# Fitting a Minibinder to a Haloacid Dehalogenase Surface

The surface our binder covers is mostly helical, a stretch of hydrophobic side chains mixed with charged and polar ones. It belongs to a Micromonosporaceae protein of the haloacid dehalogenase superfamily, subfamily IA.

Here is the target, possibly one domain of the full protein: MLLDFDGPVCNIFANYPAPQVAAELVDVLRRCGVDVPPELASEPDPLEVLRRAAVVGDRRVTEAVEDALCSAECRAVKTAEPTPFGREVIVAARQSGMSVAVVSNNSAGAVSAYLMAHRLAAHVSPVIGRSYADPDRMKPSPEPILQAVRAVGEPAHRCVLIGDSPSDIAGSLAAGVKVIGYANKAAKADSLRVAGADAVVDTVREIVDRLLLA

And here is the starting minibinder, 73 residues long: MRSRRDRERDRRLVDEILEKIIRKVRFLREDMGGDEDEALRWMFRWFRAMSRRLSPEGRKELLRRLWEEYRRM

In silico complex, binder last:
């Protein structure tokens, strides 16, 4: 079982809002001497700010934004809200004889810190985080998903990914991995189906129940 | 097709099994000072073992009620 981190496991930015992090990264761009266009200055998604930094800046600028984002994620994860049944799905999958890996567009350091703090680290191997200062390798690229598939030692068609975004769906389909869309907001269910999710669930509990009733 | 008698038997078994599992989980958590993770693992093992006597509908009902009680702990 492959898990996205932000969504199925926790809400990383629950008490450190993502738009605030994005604004901090824009400030990094300005300190690097980048002339930030208005649409980037108001970008609410920190990952999009990082992607744009790699386009508008050189390697040094991209690394500066990456370092700031890693630091912000490590702070944000300390106040992350656990997703209801996020622990239970990991435990149920492990007891079913499944390997459990995390595949996240967040930094591996932040993900690992959360798993350690919540006593989940022993159940999760590997942790595949964002490639350092190389945002083109993040999901929807299949590359981090394929890395997890190789590490768990199972064929891709025997793996399942649980994710809450179209990028999780697209990356999984490109990797030949089945994907369950987690509609953590009711409005997302149709977009996840349209993106090509093999199944859509409204709660992580539905996945736990399927594992226990199997 | 399930008979009325089969549904009534399942209801009685669900009540009995639920009470046994919840008592054991409370013992691990409260009396043993148990690790929440260990209590969860044992709850899943007891559910899988004891629910085998139930119909598929009975197993789903047991699990629904088990989650309701678990949240109150």
């Amino acid at each position: 079982m492959l898990l996205d981190f932000d969504g199925p496991v926790c809400n990383i930015f629950a008490n450190y809002p993502a738009p605030q992090v994005a604004a901090e990264l824009v400030d990094v761009l300005r300190r690097c001497g980048v002339d930030v266009p208005p649409e980037l200055a108001s970008e609410p998604d920190p990952l999009e700010v990082l992607r744009r930094a790699a386009v508008v800046g050189d390697r040094r600028v991209t690394e500066a934004v990456e370092d700031a984002l890693c630091s912000a994620e490590c702070r944000a994860v300390k106040t992350a809200e656990p997703t209801p049944f996020g622990r239970e799905v990991i435990v149920a999958a492990r007891q079913s004889g499944m390997s459990v890996a995390v595949v996240s567009n967040n930094s591996a350091g932040a993900v690992s810190a959360y798993l350690m703090a919540h006593r989940l680290a022993a159940h999760v191997s590997p942790v595949i985080g964002r490639s350092y200062a190389d945002p083109d390798r993040m999901k929807p690229s299949p590359e981090p998903i394929l890395q997890a598939v190789r590490a768990v030692g199972e064929p891709a068609h025997r793996c399942v990914l649980i994710g809450d975004s179209p990028s999780d769906i697209a990356g999984s389909l490109a990797a030949g991995v089945k994907v369950i869309g987690y509609a953590n907001k009711a409005a997302k269910a149709d977009s996840l189906r349209v993106a090509g999710a093999d199944a859509v669930v409204d709660t992580v509990r539905e996945i736990v129940d399927r594992l226990l009733l199997a | 097709m399930r008979s009325r008698r089969d549904r009534e038997r399942d209801r009685r078994l669900v009540d009995e099994i639920l009470e046994k599992i919840i008592r054991k989980v409370r013992f691990l958590r409260e009396d043993m000072g148990g690790d929440e993770d260990e209590a969860l693992r044992w709850m899943f093992r007891w559910f899988r073992a004891m629910s085998r006597r139930l119909s598929p509908e009975g197993r789903k009902e047991l699990l629904r009620r088990l989650w309701e009680e678990y949240r109150r702990m």

Nothing has been tested at the bench, so every structure and every effect on binding is a model's prediction. Each mutant is made from the best design so far, which I call the template, and judged against it.

## Helix 3 and the target's C-terminal end

We begin with W to Y at position 67. The binder's tryptophan lies against the target's F85, E88, R205 and V208 and hydrogen-bonds to D209. The way I see the prediction, this mutation is a large loss for binding. The model cannot place the mutant reliably, perhaps because a single ring covers less of that broad patch.

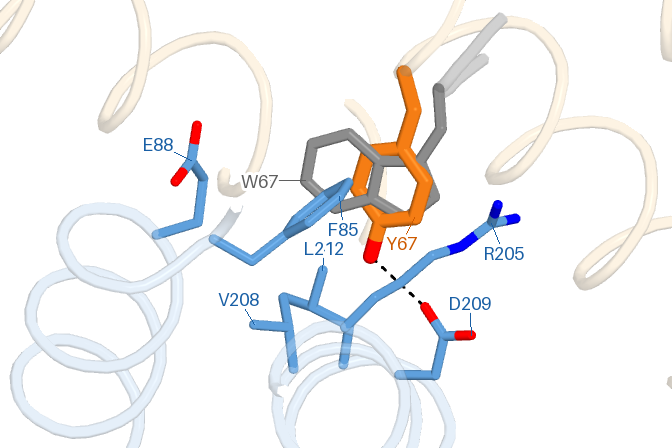
W to Y at position 67 beside target F85, E88, R205, V208, D209 and L212, with the old side chain gray, the new one orange and the target's residues blue. These views use one predicted model apiece and draw its polar contacts as dashes; the text counts only contacts that most of the models share.

Now take R to I at position 59, where the binder's arginine rests on the target's L213 and hydrogen-bonds to its backbone. Within the binder, this change sharply decreases predicted affinity. No dependable pose emerges. Isoleucine is shorter and has no side-chain donor, so it presumably cannot replace that bond.

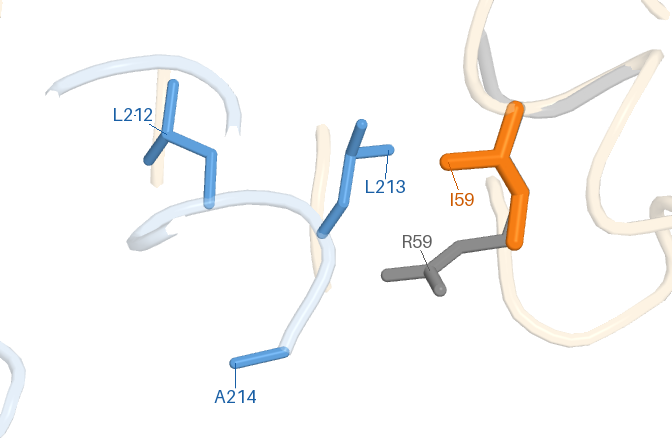
R to I at position 59, overlaid on the template's pose, with target L212, L213 and A214.

## Across both binding helices

This mutant combines L to Y at position 40, R to Y at position 48 and K to Q at position 60. On the target, the leucine touches E88 and V91, the arginine hydrogen-bonds to Q95 and S96, and the lysine meets L213. The mutant is predicted to be far less able to bind. Its placement is uncertain; crowding or lost hydrogen bonds could be responsible.

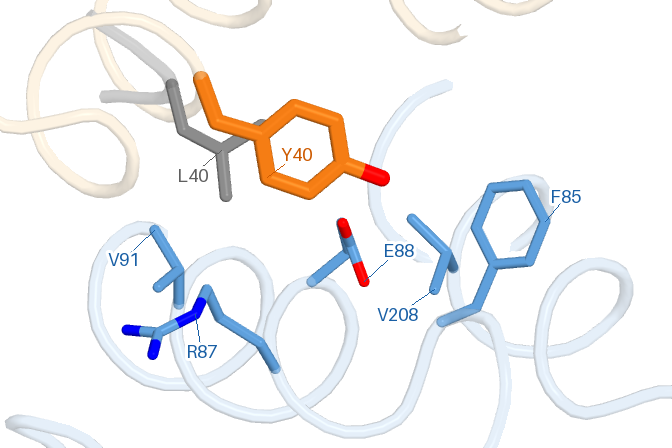
L to Y at position 40, overlaid on the template's pose, with target F85, R87, E88, V91 and V208.

Next come R to V at position 41, F to M at position 47 and R to L at position 64. The binder's R41 makes a backbone hydrogen bond with target Q95, F47 sits on target L212 and L213, and R64 grazes target R205. Seemingly, the mutant's computed affinity is much lower than the template's. Again the pose is unresolved. Losing an aromatic ring over two leucines may hurt, but I cannot separate the mutations.

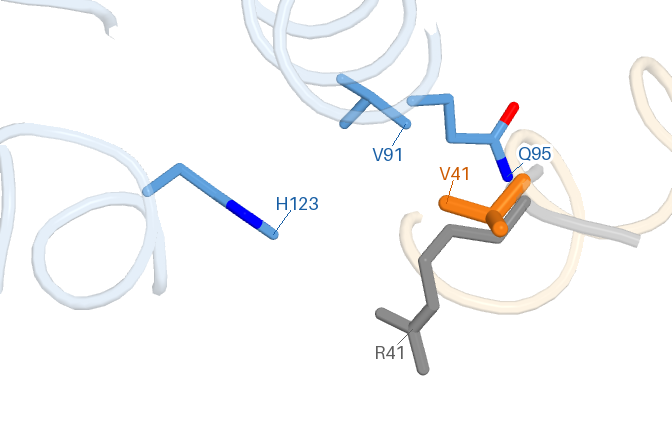
R to V at position 41, overlaid on the template's pose, with target V91, Q95 and H123.

## The start of helix 2 and its surroundings

Consider E to Y at position 36, where the binder's glutamate only brushes the target's R119. With tyrosine in place, predicted binding rises, and this mutant becomes the template. The tyrosine makes no lasting contact with the target, so the contacts leave the gain unexplained.

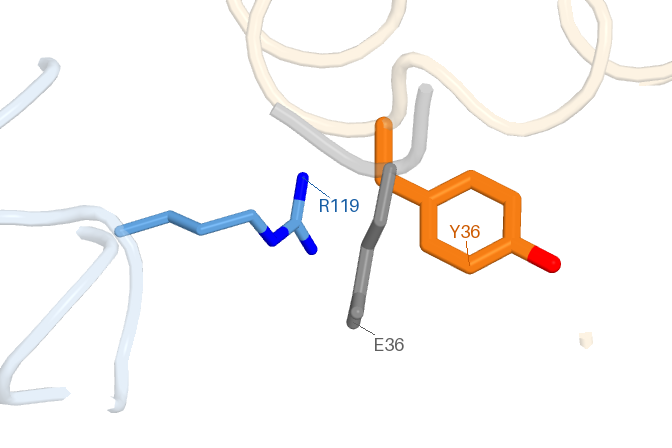
E to Y at position 36, with target R119.

Now we have E to A at position 19, D to V at position 37 and W to Y at position 67. The binder's E19 has no stable partner, D37 forms a salt bridge with target R87 and a hydrogen bond with H123, and W67 occupies its broad patch. Together, the mutations weaken predicted binding. Alanine stays out of contact, and valine settles against target R119 and L120. Tyrosine keeps the D209 bond but loses E88, which may contribute to the decline.

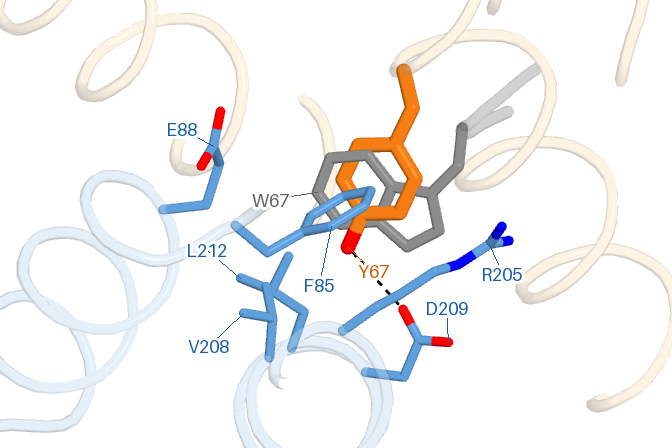
W to Y at position 67, with target F85, E88, R205, V208, D209 and L212.

D to V at position 37 returns, with R to M at position 41 and R to D at position 64. The binder's D37 engages target R87 and H123, R41 contacts target Q95, and R64 has no persistent partner. As I read the model, this combination is a gain for binding, and all three mutations enter the template.

Valine now lies against the target's R119 and H123. Methionine touches V91 and H123 and retains the backbone bond with Q95. Aspartate forms a salt bridge with R205, though it sits near the like-charged D209. Nonpolar packing and charge pairing plausibly help, but no one mutation can claim the credit.

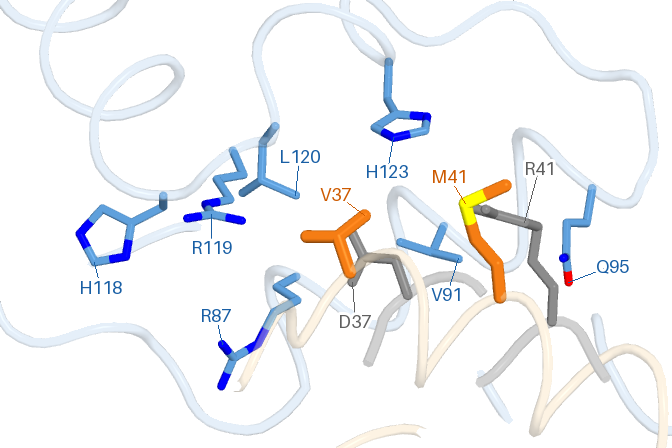
D to V at position 37 and R to M at position 41, with target R87, V91, Q95, H118, R119, L120 and H123.

What about M to R at position 41, replacing the methionine that touches target V91, H123 and Q95? Within the binder, this reversal does not appreciably alter predicted affinity, and the template keeps methionine. Arginine loses H123 but preserves the V91 contact and the backbone bond, so either long side chain apparently serves.

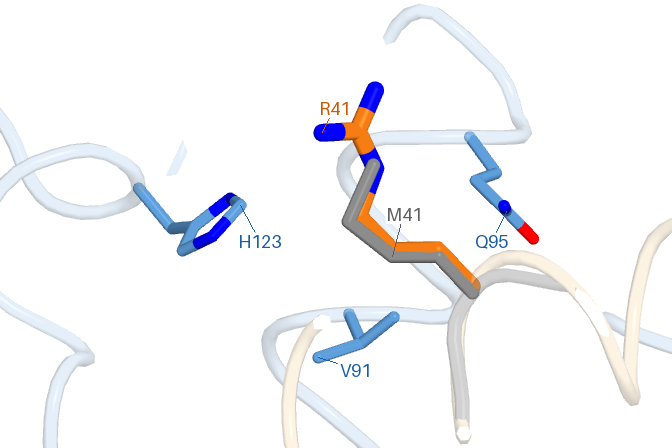
M to R at position 41, with target V91, Q95 and H123.

## Helix 1 and the interface edges

Here we combine K to E at position 24, Y to Q at position 36 and W to Y at position 67. The binder's K24 has no regular target contact, Y36 skims target R87, and W67 now also reaches target L212. The model leaves this mutant about as able to bind as the template, which stands. Glutamate finds no partner, tyrosine misses the target's E88 and L212, and glutamine hydrogen-bonds to R87. That bond might offset the smaller ring's lost contacts.

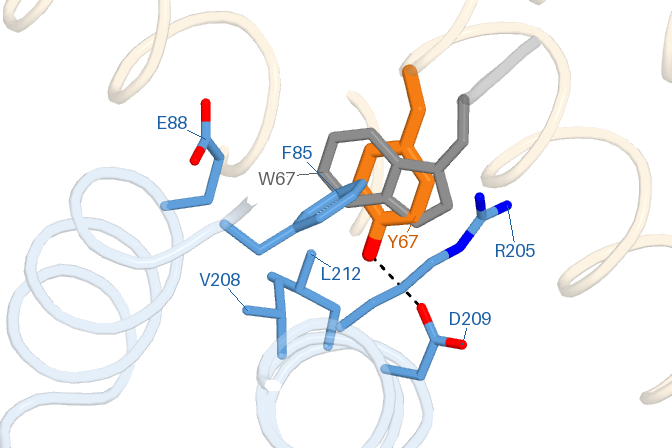
W to Y at position 67, with target F85, E88, R205, V208, D209 and L212.

Take E to R at position 30, a helix 1 site with no sustained target contact. Seemingly, the mutant's predicted affinity is about the same, so the template is unchanged. Arginine makes no contact either, which probably explains why reversing the charge matters so little.

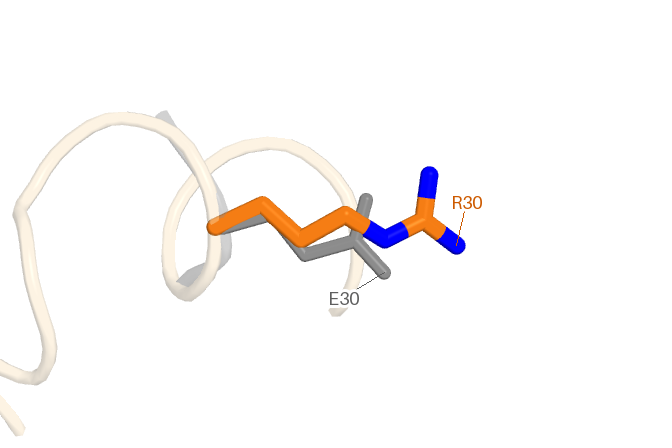
E to R at position 30, with no target residue near enough to draw.

## The hydrophobic center and its flanks

This mutant carries V to Y at position 37, F to I at position 44 and F to V at position 47. The binder's V37 touches target R119 and H123, F44 spans target E88, V91, A92 and L212, and F47 covers target L212 and L213. With these mutations in place, predicted binding falls steeply. Tyrosine only skims the target's R119 and L120, isoleucine trades E88 for Q95, and valine hardly reaches L212. The binder's R59 also loses its bonds to the target backbone. I suspect the smaller side chains underfill the center.

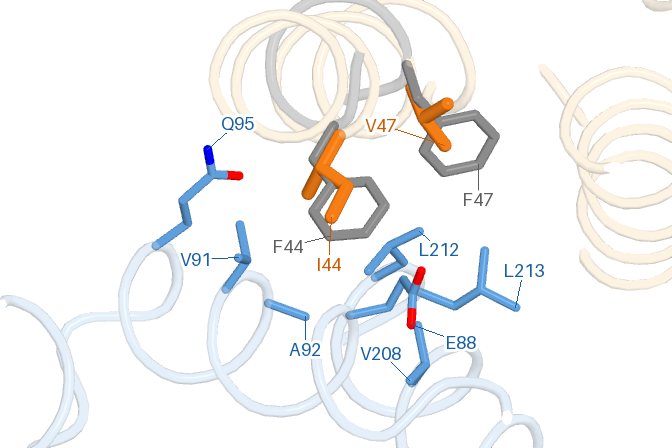
F to I at position 44 and F to V at position 47, with target E88, V91, A92, Q95, V208, L212 and L213.

Now try M to H at position 41, F to W at position 44 and R to F at position 59. The binder's M41 meets target V91, Q95 and H123, F44 covers the center, and R59 bonds to the backbone of target L212 and L213. This set greatly weakens predicted binding. Histidine keeps the target's Q95 and H123 but loses V91, and tryptophan exchanges E88 for Q95. Phenylalanine touches L212 without hydrogen bonding. As with isoleucine there, the missing donor is a likely contributor.

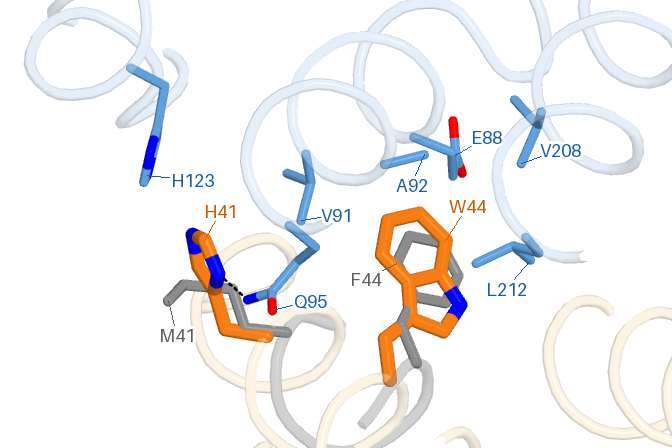
F to W at position 44 and M to H at position 41, with target E88, V91, A92, Q95, H123, V208 and L212.

Next is K to Q at position 60, this time alone. The binder's lysine forms a salt bridge with target D209 but sits near the positive R205. To my eye, the prediction makes this a non-event for binding, and lysine stays. Glutamine only grazes the target's D209 and L213; perhaps losing an attraction and a repulsion together evens out.

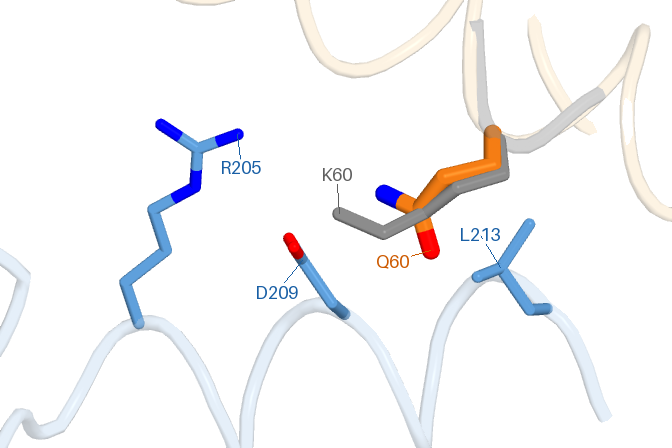
K to Q at position 60, with target R205, D209 and L213.

Then come V to A at position 37, F to L at position 47 and W to Y at position 67. On the target, valine contacts R119 and H123, phenylalanine the two leucines, and tryptophan the patch around F85 and V208. Within the binder, these changes decrease predicted affinity. Alanine makes only glancing contacts, leucine loses the target's L213, and tyrosine gives up E88, V208 and L212. Every side chain shrinks, so thinner packing is a reasonable explanation.

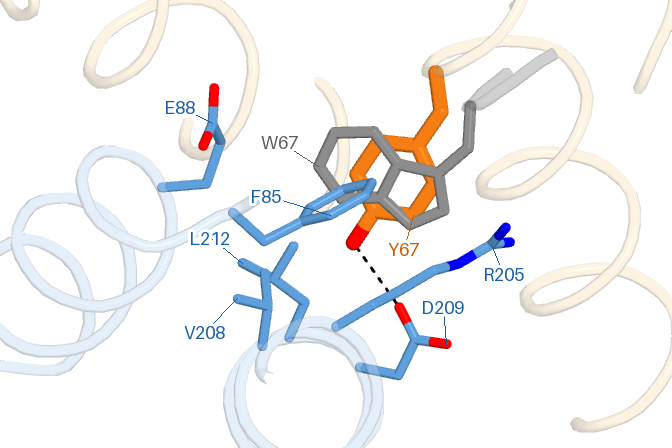
W to Y at position 67, with target F85, E88, R205, V208, D209 and L212.

Consider V to L at position 37, R to F at position 59 and W to Q at position 67. These replace the binder's contacts with target R119 and H123, the L212 and L213 backbone, and the F85 patch, respectively. This mutant is expected to be far less able to bind. The model finds no trustworthy arrangement, possibly because helix 3 loses both its backbone-binding arginine and its large ring.

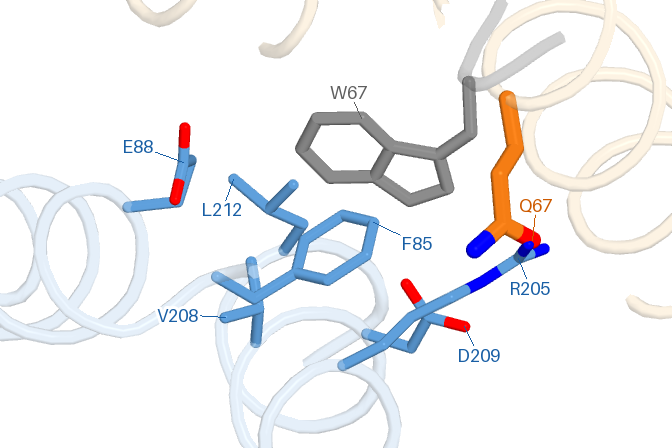
W to Q at position 67, overlaid on the template's pose, with target F85, E88, R205, V208, D209 and L212.

## What this surface wants

The best design carries E to Y at position 36, D to V at position 37, R to M at position 41 and R to D at position 64. It is predicted to bind far better than the start, with a confidently modelled interface.

Here is its sequence: MRSRRDRERDRRLVDEILEKIIRKVRFLREDMGGDYVEALMWMFRWFRAMSRRLSPEGRKELLDRLWEEYRRM

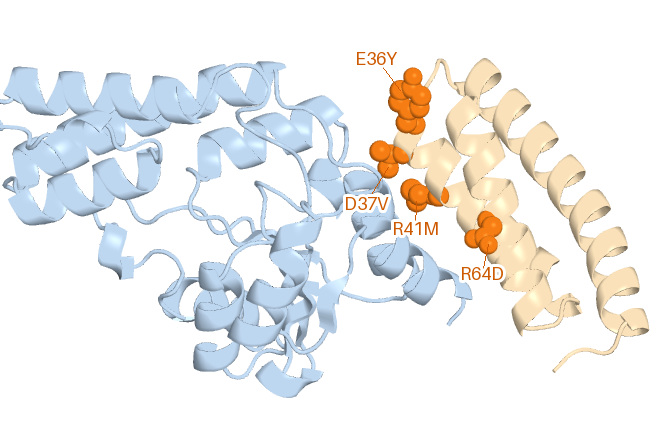
The final complex, with the target pale blue, the binder pale orange and side chains that differ from the start as orange spheres.

The predictions favor a hydrophobic center, with binder L40, F44, F47 and L63 covering target V91, A92, L212 and L213. They favor arginine at binder position 59, bonding to the target's backbone, and tryptophan at 67, although one combination tolerates tyrosine. Binder R48 supplies hydrogen bonds to target A92, Q95 and S96, but is never changed alone.

At the edges, the favored design pairs binder D35 with target R119 and D64 with R205, and sets a compact valine at 37 against target R119 and H123. Tyrosine beats glutamate at binder position 36 for unclear reasons. Position 41 accepts methionine or arginine, 60 lysine or glutamine, and 30 either charge tried.

What the predictions discourage is a nonpolar replacement for binder R59 and, usually, a smaller side chain at 67. Shrinking either central phenylalanine also looks risky, though that evidence comes only from combined mutations.